# Fitting a minibinder to a response regulator

The binder covers a patch of a Hyphomicrobiales response regulator formed by a helix, with both greasy and acidic side chains, and a neighbouring loop that runs into another helix. The binder, an 89-residue miniprotein, meets this surface with its helices 3 and 4.

Target sequence: MQASILIVEDEWLIAEDYASTLTQAGYYVVGPCPSVDAALAALDQESIDAAVLDIQLHDETSFPVAKRLQSLGIPFAFLSGQGREHLPSELATCSLLPKPVARAALLTVASQLSSDATLQKKRR

Starting binder: SMELARNVLEFAKEFSEKYNVPPRIAERMKNEFTEALNQFFRGEIAVDEAYMKSLEVLVSVKKEIKLPRDKQFEEYLKLKSIFEDFEAQ

Here is the predicted structure of the unmutated complex.
């Protein structure tokens, strides 16, 4: 199965490494997008099954992307160097992986998100 | 195991020489690579964790020295290949 996964990460070497890991595992990667604006544009232009979001981007957080993903019913996980207490209350129960994100952890969450996306499509 | 440490530390030395990295930054880079490798050798983290910690060190240093983008990718591939070659044995 080839799920499409959006990556939102402003550090392009990290973003490239995540993309390489997911592509080698058989996922189609959208982005990586370095900003909220780029990620929102990608959501408007491409079919996206799931997403992984670094919380802190250069001059902004990825929270607006997360809220858009919630409104679209697209499952996602945050990547963070900080704990859940830094999330807005409406995002406090979202999946979160602590940084540094090992390749095994990234692959595990991608698999879980892809499974959730399949279940949500059946409910539509 | 000694091969991984030697290859990563040789990468750090060659990187610092190639880009004339200031001594304080070069020493910090070497120390941070060494710590990630020691955590792996002590069994505290897996090799893919040591790799990601090492990549974060490279990211931090390349920002400080304002390494050009094409050189950033070149050095990333070198570091990545060191760990990939170790894992493939």
């Amino acid at each position: 199965m080839q799920a499409s996964i959006l990556i939102v990460e402003d550090e392009w070497l990290i973003a490239e490494d995540y993309a390489s890991t997911l592509t080698q595992a058989g996922y189609y990667v959208v982005g990586p997008c370095p900003s909220v604006d780029a990620a929102l544009a990608a959501l408007d232009q491409e079919s996206i099954d799931a997403a992984v979001l670094d919380i802190q981007l250069h001059d902004e957080t990825s929270f607006p992307v997360a809220k858009r993903l919630q409104s679209l019913g697209i499952p996602f996980a945050f990547l963070s160097g900080q704990g859940r207490e830094h999330l807005p209350s409406e995002l406090a129960t979202c999946s979160l992986l602590p940084k540094p994100v090992a390749r095994a952890a990234l692959l595990t969450v991608a698999s879980q998100l892809s499974s959730d996306a399949t279940l949500q499509k059946k409910r539509r | 195991s000694m091969e991984l440490a030697r290859n990563v530390l040789e990468f750090a030395k060659e990187f610092s020489e190639k880009y004339n990295v200031p001594p304080r930054i070069a020493e910090r880079m070497k120390n941070e690579f060494t710590e990630a490798l020691n955590q792996f050798f002590r069994g505290e983290i897996a090799v893919d964790e040591a790799y990601m910690k090492s990549l974060e060190v490279l990211v931090s240093v390349k920002k400080e020295i304002k390494l050009p983008r094409d050189k950033q990718f070149e050095e990333y591939l070198k570091l990545k290949s060191i760990f990939e070659d170790f894992e493939a044995q």

All structures and binding outcomes here come from prediction, and none has been measured. Mutations are always in the binder, and residues of the other chain are marked as the target's. Each design is compared with the parent, the best design so far.

## Design 1

Problem: Does V59Q with R69K favour or disfavour predicted binding?

Solution: The pair strongly disfavours it, and no reliable complex emerges. In the parent, V59 on helix 3 rests against target E11, L13 and I14, and R69 on helix 4 against target W12. A polar glutamine may suit the greasy site poorly, but the two effects are not separated.

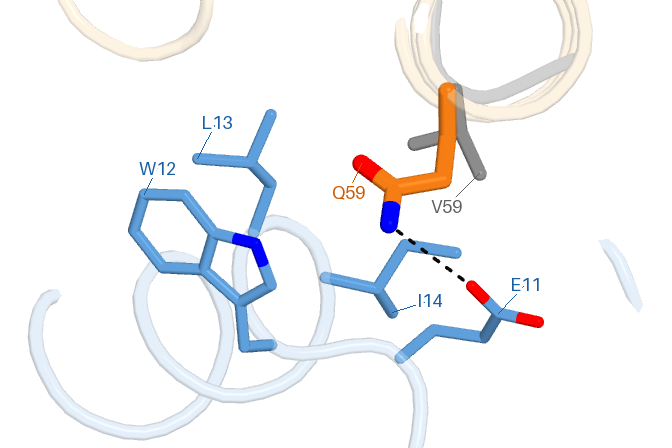
V59Q beside target E11, W12, L13 and I14, with the old side chain gray, the new one orange and target residues blue. These views use one predicted model apiece and draw its polar contacts as dashes; the text goes by what most predictions agree on, which may be fewer bonds.

## Design 2

Problem: Does Q39E with R69K bring stronger predicted binding than the parent's?

Solution: No, it weakens. Position 39, on helix 2, has no lasting target contact either way, and K69 still lies against target W12. The contacts leave the loss unexplained, but its smaller size suggests that V59Q contributes to the drop in design 1.

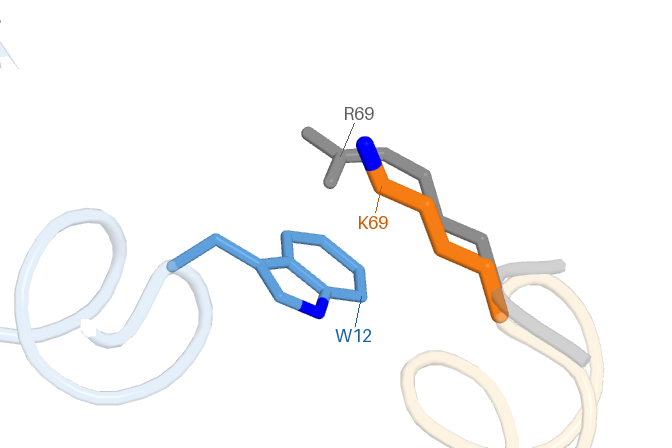
R69K beside target W12.

## Design 3

Problem: Is D48E with R69M predicted to be better, worse or tied?

Solution: Much worse. D48, on helix 3, hydrogen-bonds to the backbone of target A104, whereas the longer glutamate only grazes target A102, R103 and A104. M69 keeps the contact with target W12. Elsewhere, K62 gains target L13 and E56 loses target P100. The missing hydrogen bond is a plausible cause, though neither mutation is tested alone.

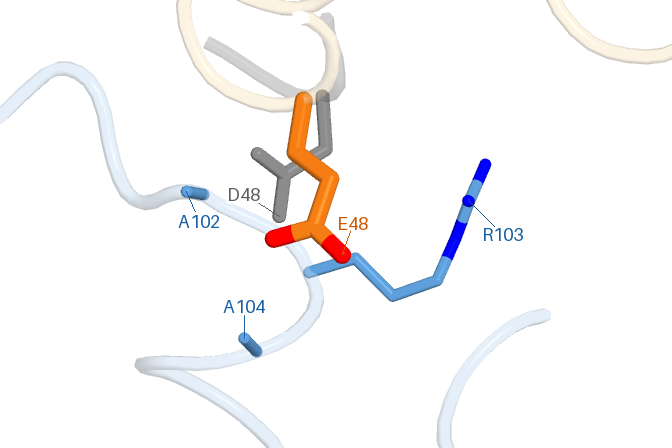
D48E beside target A102, R103 and A104.

## Design 4

Problem: Is E56Q with Q72A tolerated without loss of predicted affinity?

Solution: Yes, and it even improves. On helix 3, E56 lies against target P100, while Q56 just brushes target I14. On helix 4, alanine swaps Q72's hydrogen bond to target W12 for nonpolar contact with it. Shedding a negative charge near an acidic surface could help, as could the new packing, so credit stays with the pair. This becomes the parent.

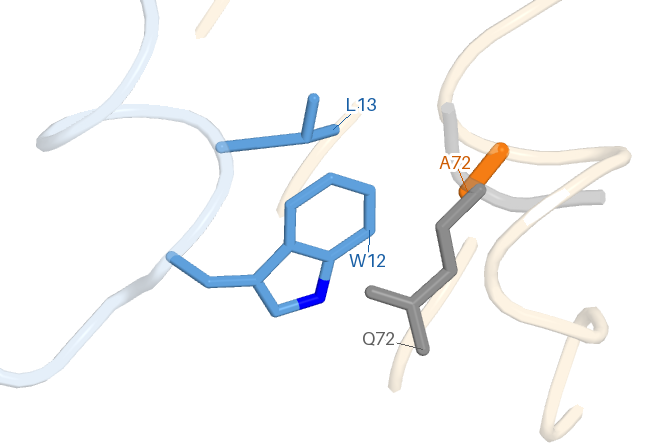
Q72A beside target W12 and L13.

## Design 5

Problem: A colleague asks whether Q56G is predicted to bind more poorly than the parent. What do you say?

Solution: It is. Glycine gives up Q56's light touch on target I14. So small a contact may not be the whole explanation, since glycine also tends to destabilise helices.

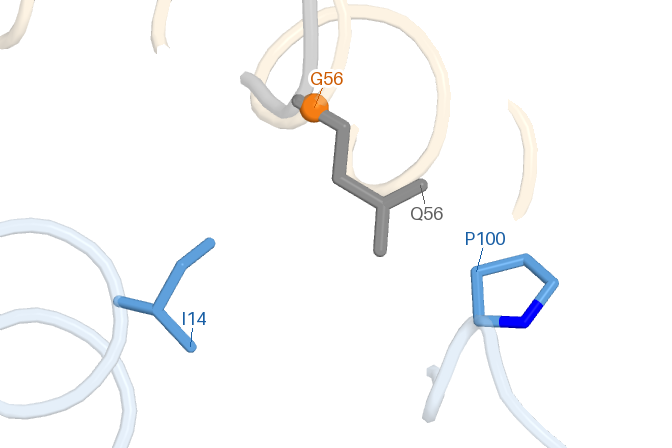
Q56G beside target I14 and P100.

## Design 6

Problem: How does Y51H alter the modelled interaction?

Solution: It diminishes it. Y51, on helix 3, both lies against target D17 and hydrogen-bonds to it. Histidine holds no consistent target contact, probably because it lacks tyrosine's reach.

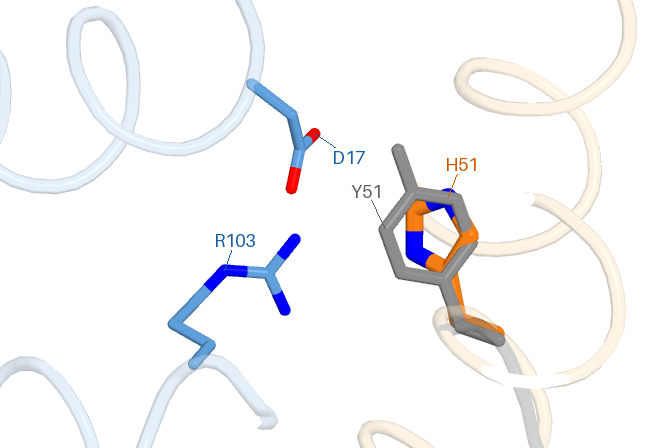
Y51H beside target D17 and R103.

## Design 7

Problem: Does E49D favour or disfavour predicted binding?

Solution: It disfavours it. Either acid at this helix 3 position only skims target A102, and neighbouring D48 actually gains a salt bridge to target R103. These contacts do not account for the decline.

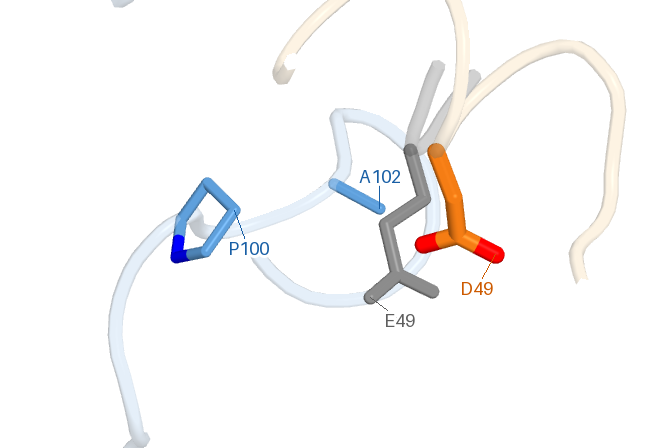
E49D beside target P100 and A102.

## Design 8

Problem: Does F73L strengthen predicted binding?

Solution: No, it weakens it. F73, on helix 4, spans target W12 and E16, while leucine reaches only the tryptophan. The broad aromatic ring appears to cover this surface better.

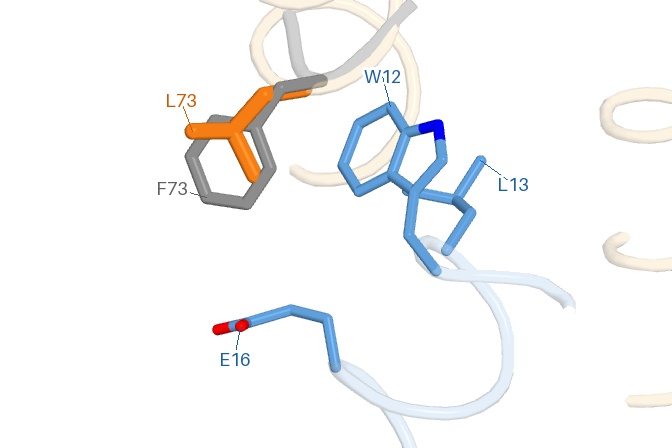
F73L beside target W12, L13 and E16.

## Design 9

Problem: How would you label the prediction for D48P with F73L: better, worse or tied?

Solution: Far worse. L73 again contacts only target W12. Proline loses D48's hydrogen bond to the backbone of target A104 and scarcely meets target A102. Because F73L alone costs less, the extra damage points to D48P, probably through that lost bond or proline's constraint on the backbone.

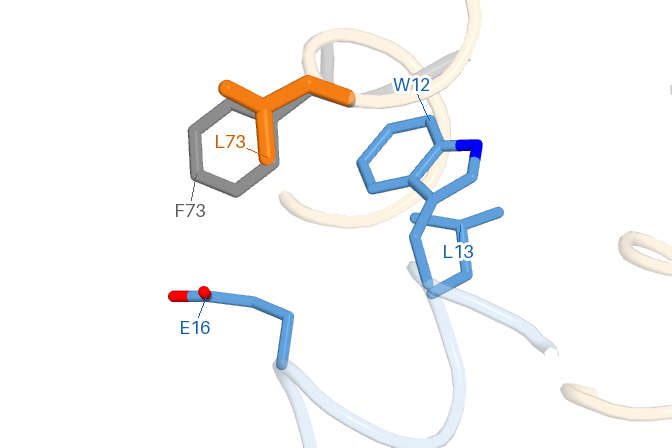
F73L beside target W12, L13 and E16.

## Design 10

Problem: Can the binder take K62R without losing predicted affinity?

Solution: No, some is lost. K62, on helix 3, forms a salt bridge with target E11 and also leans on target L13. Arginine keeps only the bridge, which suggests that lysine's fit matters along with its charge.

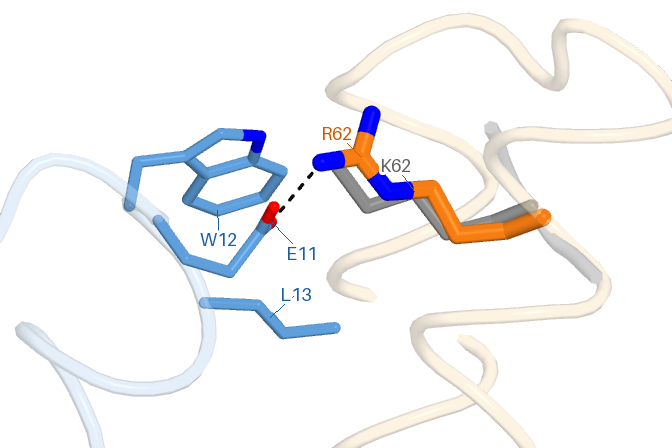
K62R beside target E11, W12 and L13.

## Design 11

Problem: A colleague wonders whether D48E with Y76R lowers predicted binding. Does it?

Solution: Yes, sharply, and the binder finds no dependable placement. The parent's D48 bonds to the backbone of target A104, while Y76, on helix 4, sits against target L13 and D17 and hydrogen-bonds to the latter. Arginine might in principle pair with that aspartate, but with both positions changed, its own effect is unknown.

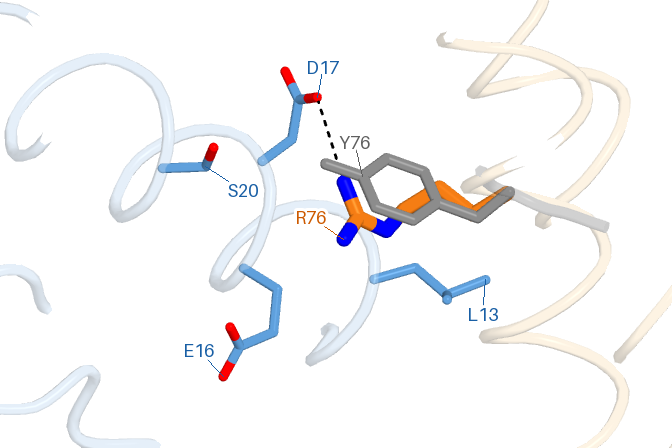
Y76R beside target L13, E16, D17 and S20.

## Design 12

Problem: What does Y51M with M52Y do to the modelled interaction?

Solution: It greatly diminishes it, leaving the binding position uncertain. Methionine has no hydroxyl to replace Y51's bond to target D17. Next along helix 3, M52 lightly touches target D17, Y18, P100, V101 and A102, where a rigid ring may not fit. Either change could be responsible.

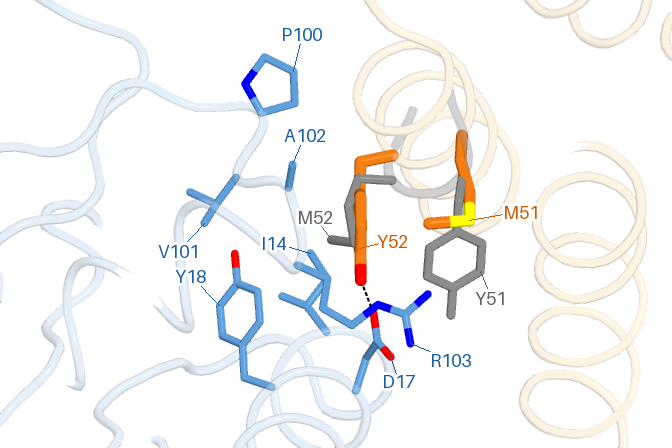
M52Y and Y51M beside target I14, D17, Y18, P100, V101, A102 and R103.

## Design 13

Problem: Does K63Y with Y76D favour or disfavour predicted binding?

Solution: The pair heavily disfavours it, with no convincing complex. Tyrosine cannot reproduce the salt bridge from K63, on helix 3, to target E11. Aspartate at 76 removes the ring and would put a negative charge near target D17. Both look unfavourable, and their shares are unknown.

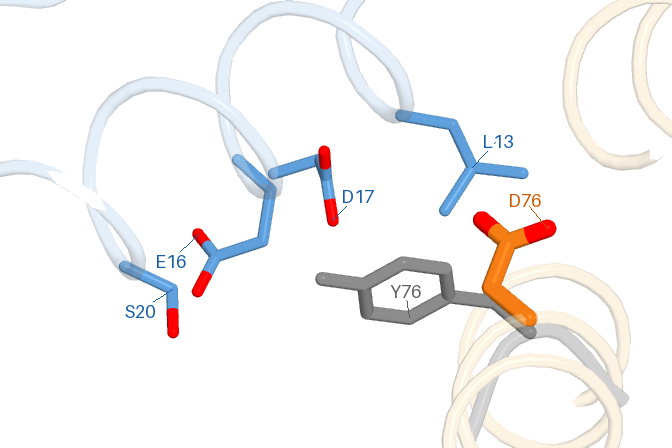
Y76D, with the variant laid onto the parent's pose, beside target L13, E16, D17 and S20.

## Design 14

Problem: Is Y76A expected to bind more strongly than the parent?

Solution: No, far more weakly. Alanine loses both the packing and the hydrogen bond at target D17 and hardly reaches target L13. New salt bridges, from D48 to target R103 and from K80 to target D17, do not compensate. This single mutation shows the tyrosine's importance in the predictions.

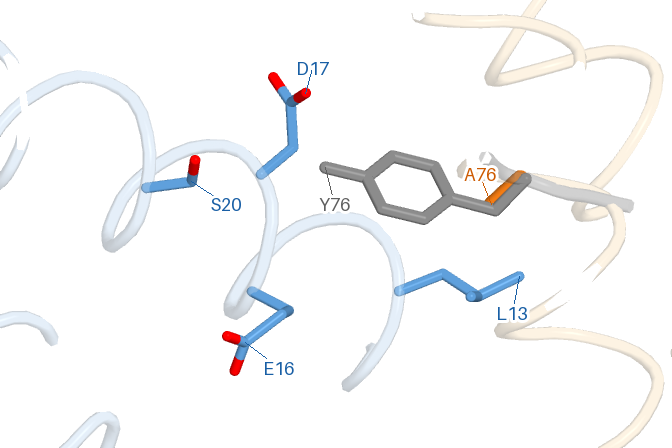
Y76A beside target L13, E16, D17 and S20.

## Design 15

Problem: Is the prediction for L55W better, worse or a tie?

Solution: Much worse, and no trustworthy arrangement of the two proteins appears. L55, on helix 3, nestles against target I14 and D17. Tryptophan is also hydrophobic, so excess bulk is the likely trouble.

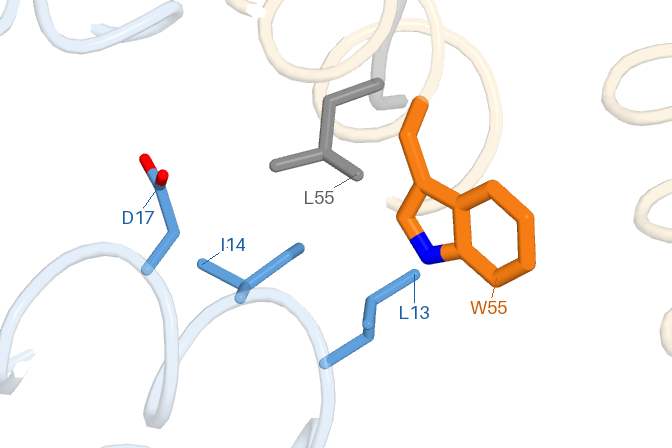
L55W beside target L13, I14 and D17.

## Design 16

Problem: Is E49V tolerated without loss of predicted affinity?

Solution: Yes, and it improves. Where glutamate only skims target A102, valine packs against it, and M52 now does too. A nonpolar side chain seems to suit the alanine's methyl group better than either acid tried here. This becomes the parent.

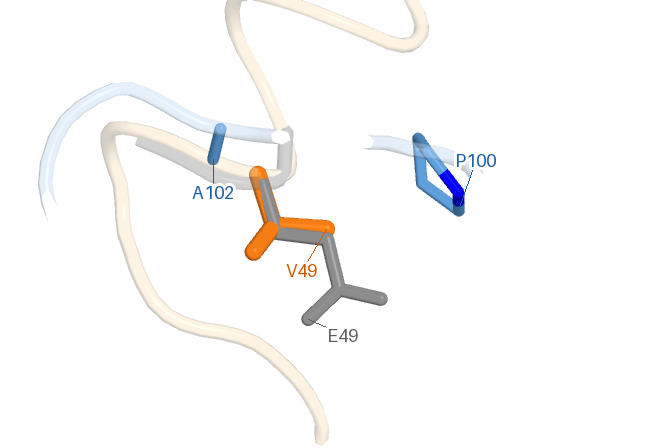
E49V beside target P100 and A102.

## Design 17

Problem: A colleague asks whether V59F with Y76L is predicted to bind more poorly. What is your view?

Solution: It is, by a wide margin, and its placement is unresolved. Phenylalanine may crowd V59's site against target E11, L13 and I14. Y76 covers target L13, E16 and D17 in this parent, and leucine cannot supply its hydrogen bond. The two effects remain entangled.

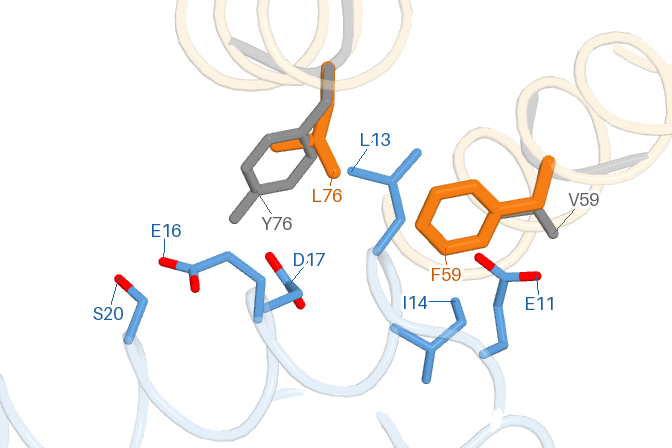
Y76L and V59F, with the variant laid onto the parent's pose, beside target E11, L13, I14, E16, D17 and S20.

## Design 18

Problem: How does V59L change the modelled interaction?

Solution: It severely diminishes it. Leucine keeps target E11 but loses target L13 and I14. Farther away, K53 loses target P100 and Y76 loses target E16. One extra carbon and different branching apparently disturb the wider fit, consistent with the losses in designs carrying glutamine or phenylalanine here.

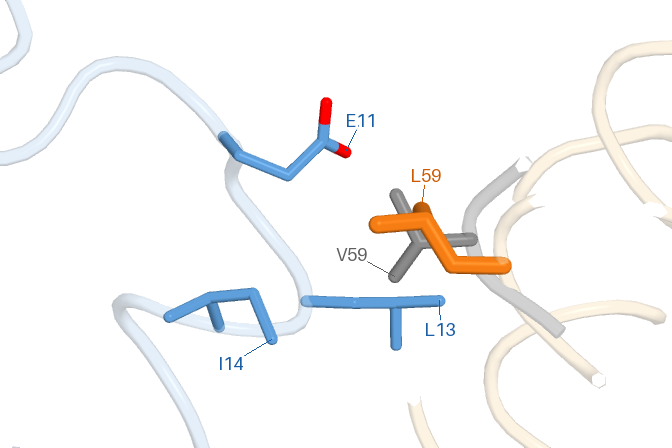
V59L beside target E11, L13 and I14.

## Design 19

Problem: Does N38E favour or disfavour predicted binding?

Solution: Neither, as the result is about the same. Position 38, on helix 2, makes no sustained target contact with either side chain. The parent is kept.

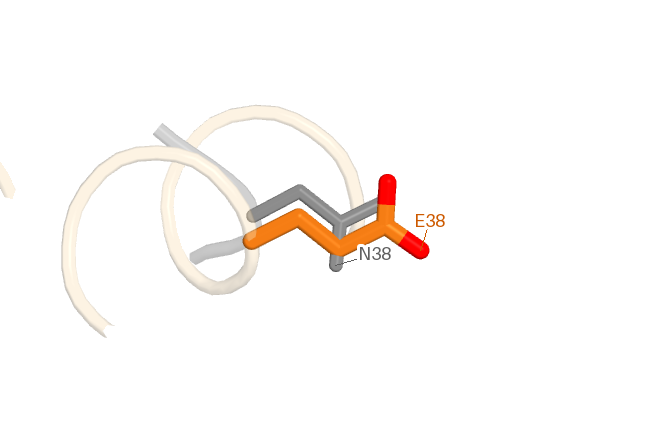
N38E, with no target residue close enough to be drawn.

## What the target wants from a binder

The best binder is design 16, carrying E49V, E56Q and Q72A. It is predicted to bind far better than the starting sequence, with a confidently modelled interface.

Final binder: SMELARNVLEFAKEFSEKYNVPPRIAERMKNEFTEALNQFFRGEIAVDVAYMKSLQVLVSVKKEIKLPRDKAFEEYLKLKSIFEDFEAQ

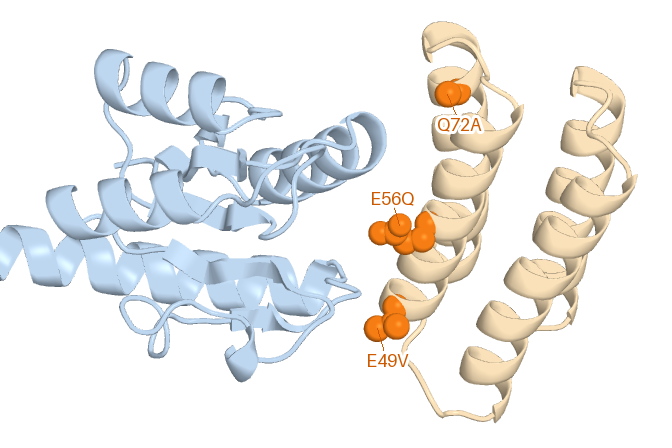
The whole final complex, with the target pale blue, the binder pale orange and side chains that differ from the start as orange spheres.

Around target L13 and I14, the predictions favour closely fitted hydrophobic side chains, with leucine at binder position 55 and valine at 59. At target D17 they favour tyrosines at 51 and 76, each supplying packing and a hydrogen bond. Target E11 pairs with the lysines at 62 and 63, while target W12 is covered by the binder's R69, A72 and F73. The support for A72 comes only in combination with Q56.

At the target's loop, the predictions favour nonpolar contact with A102, supplied by the binder's V49 and M52, and a short aspartate at 48 that bonds to the backbone of target R103 and A104. The binder's K53 against target P100, K80 bonded to target S20 and E87 bridged to target R103 complete the modelled interface, though none is tested by mutation.

The predictions argue against extra bulk at binder positions 55 and 59, losing either tyrosine, glycine at 56, an acid at 49 and replacing D48. Even conservative swaps such as K62R and F73L lose predicted affinity, and a new salt bridge is no guarantee of a gain.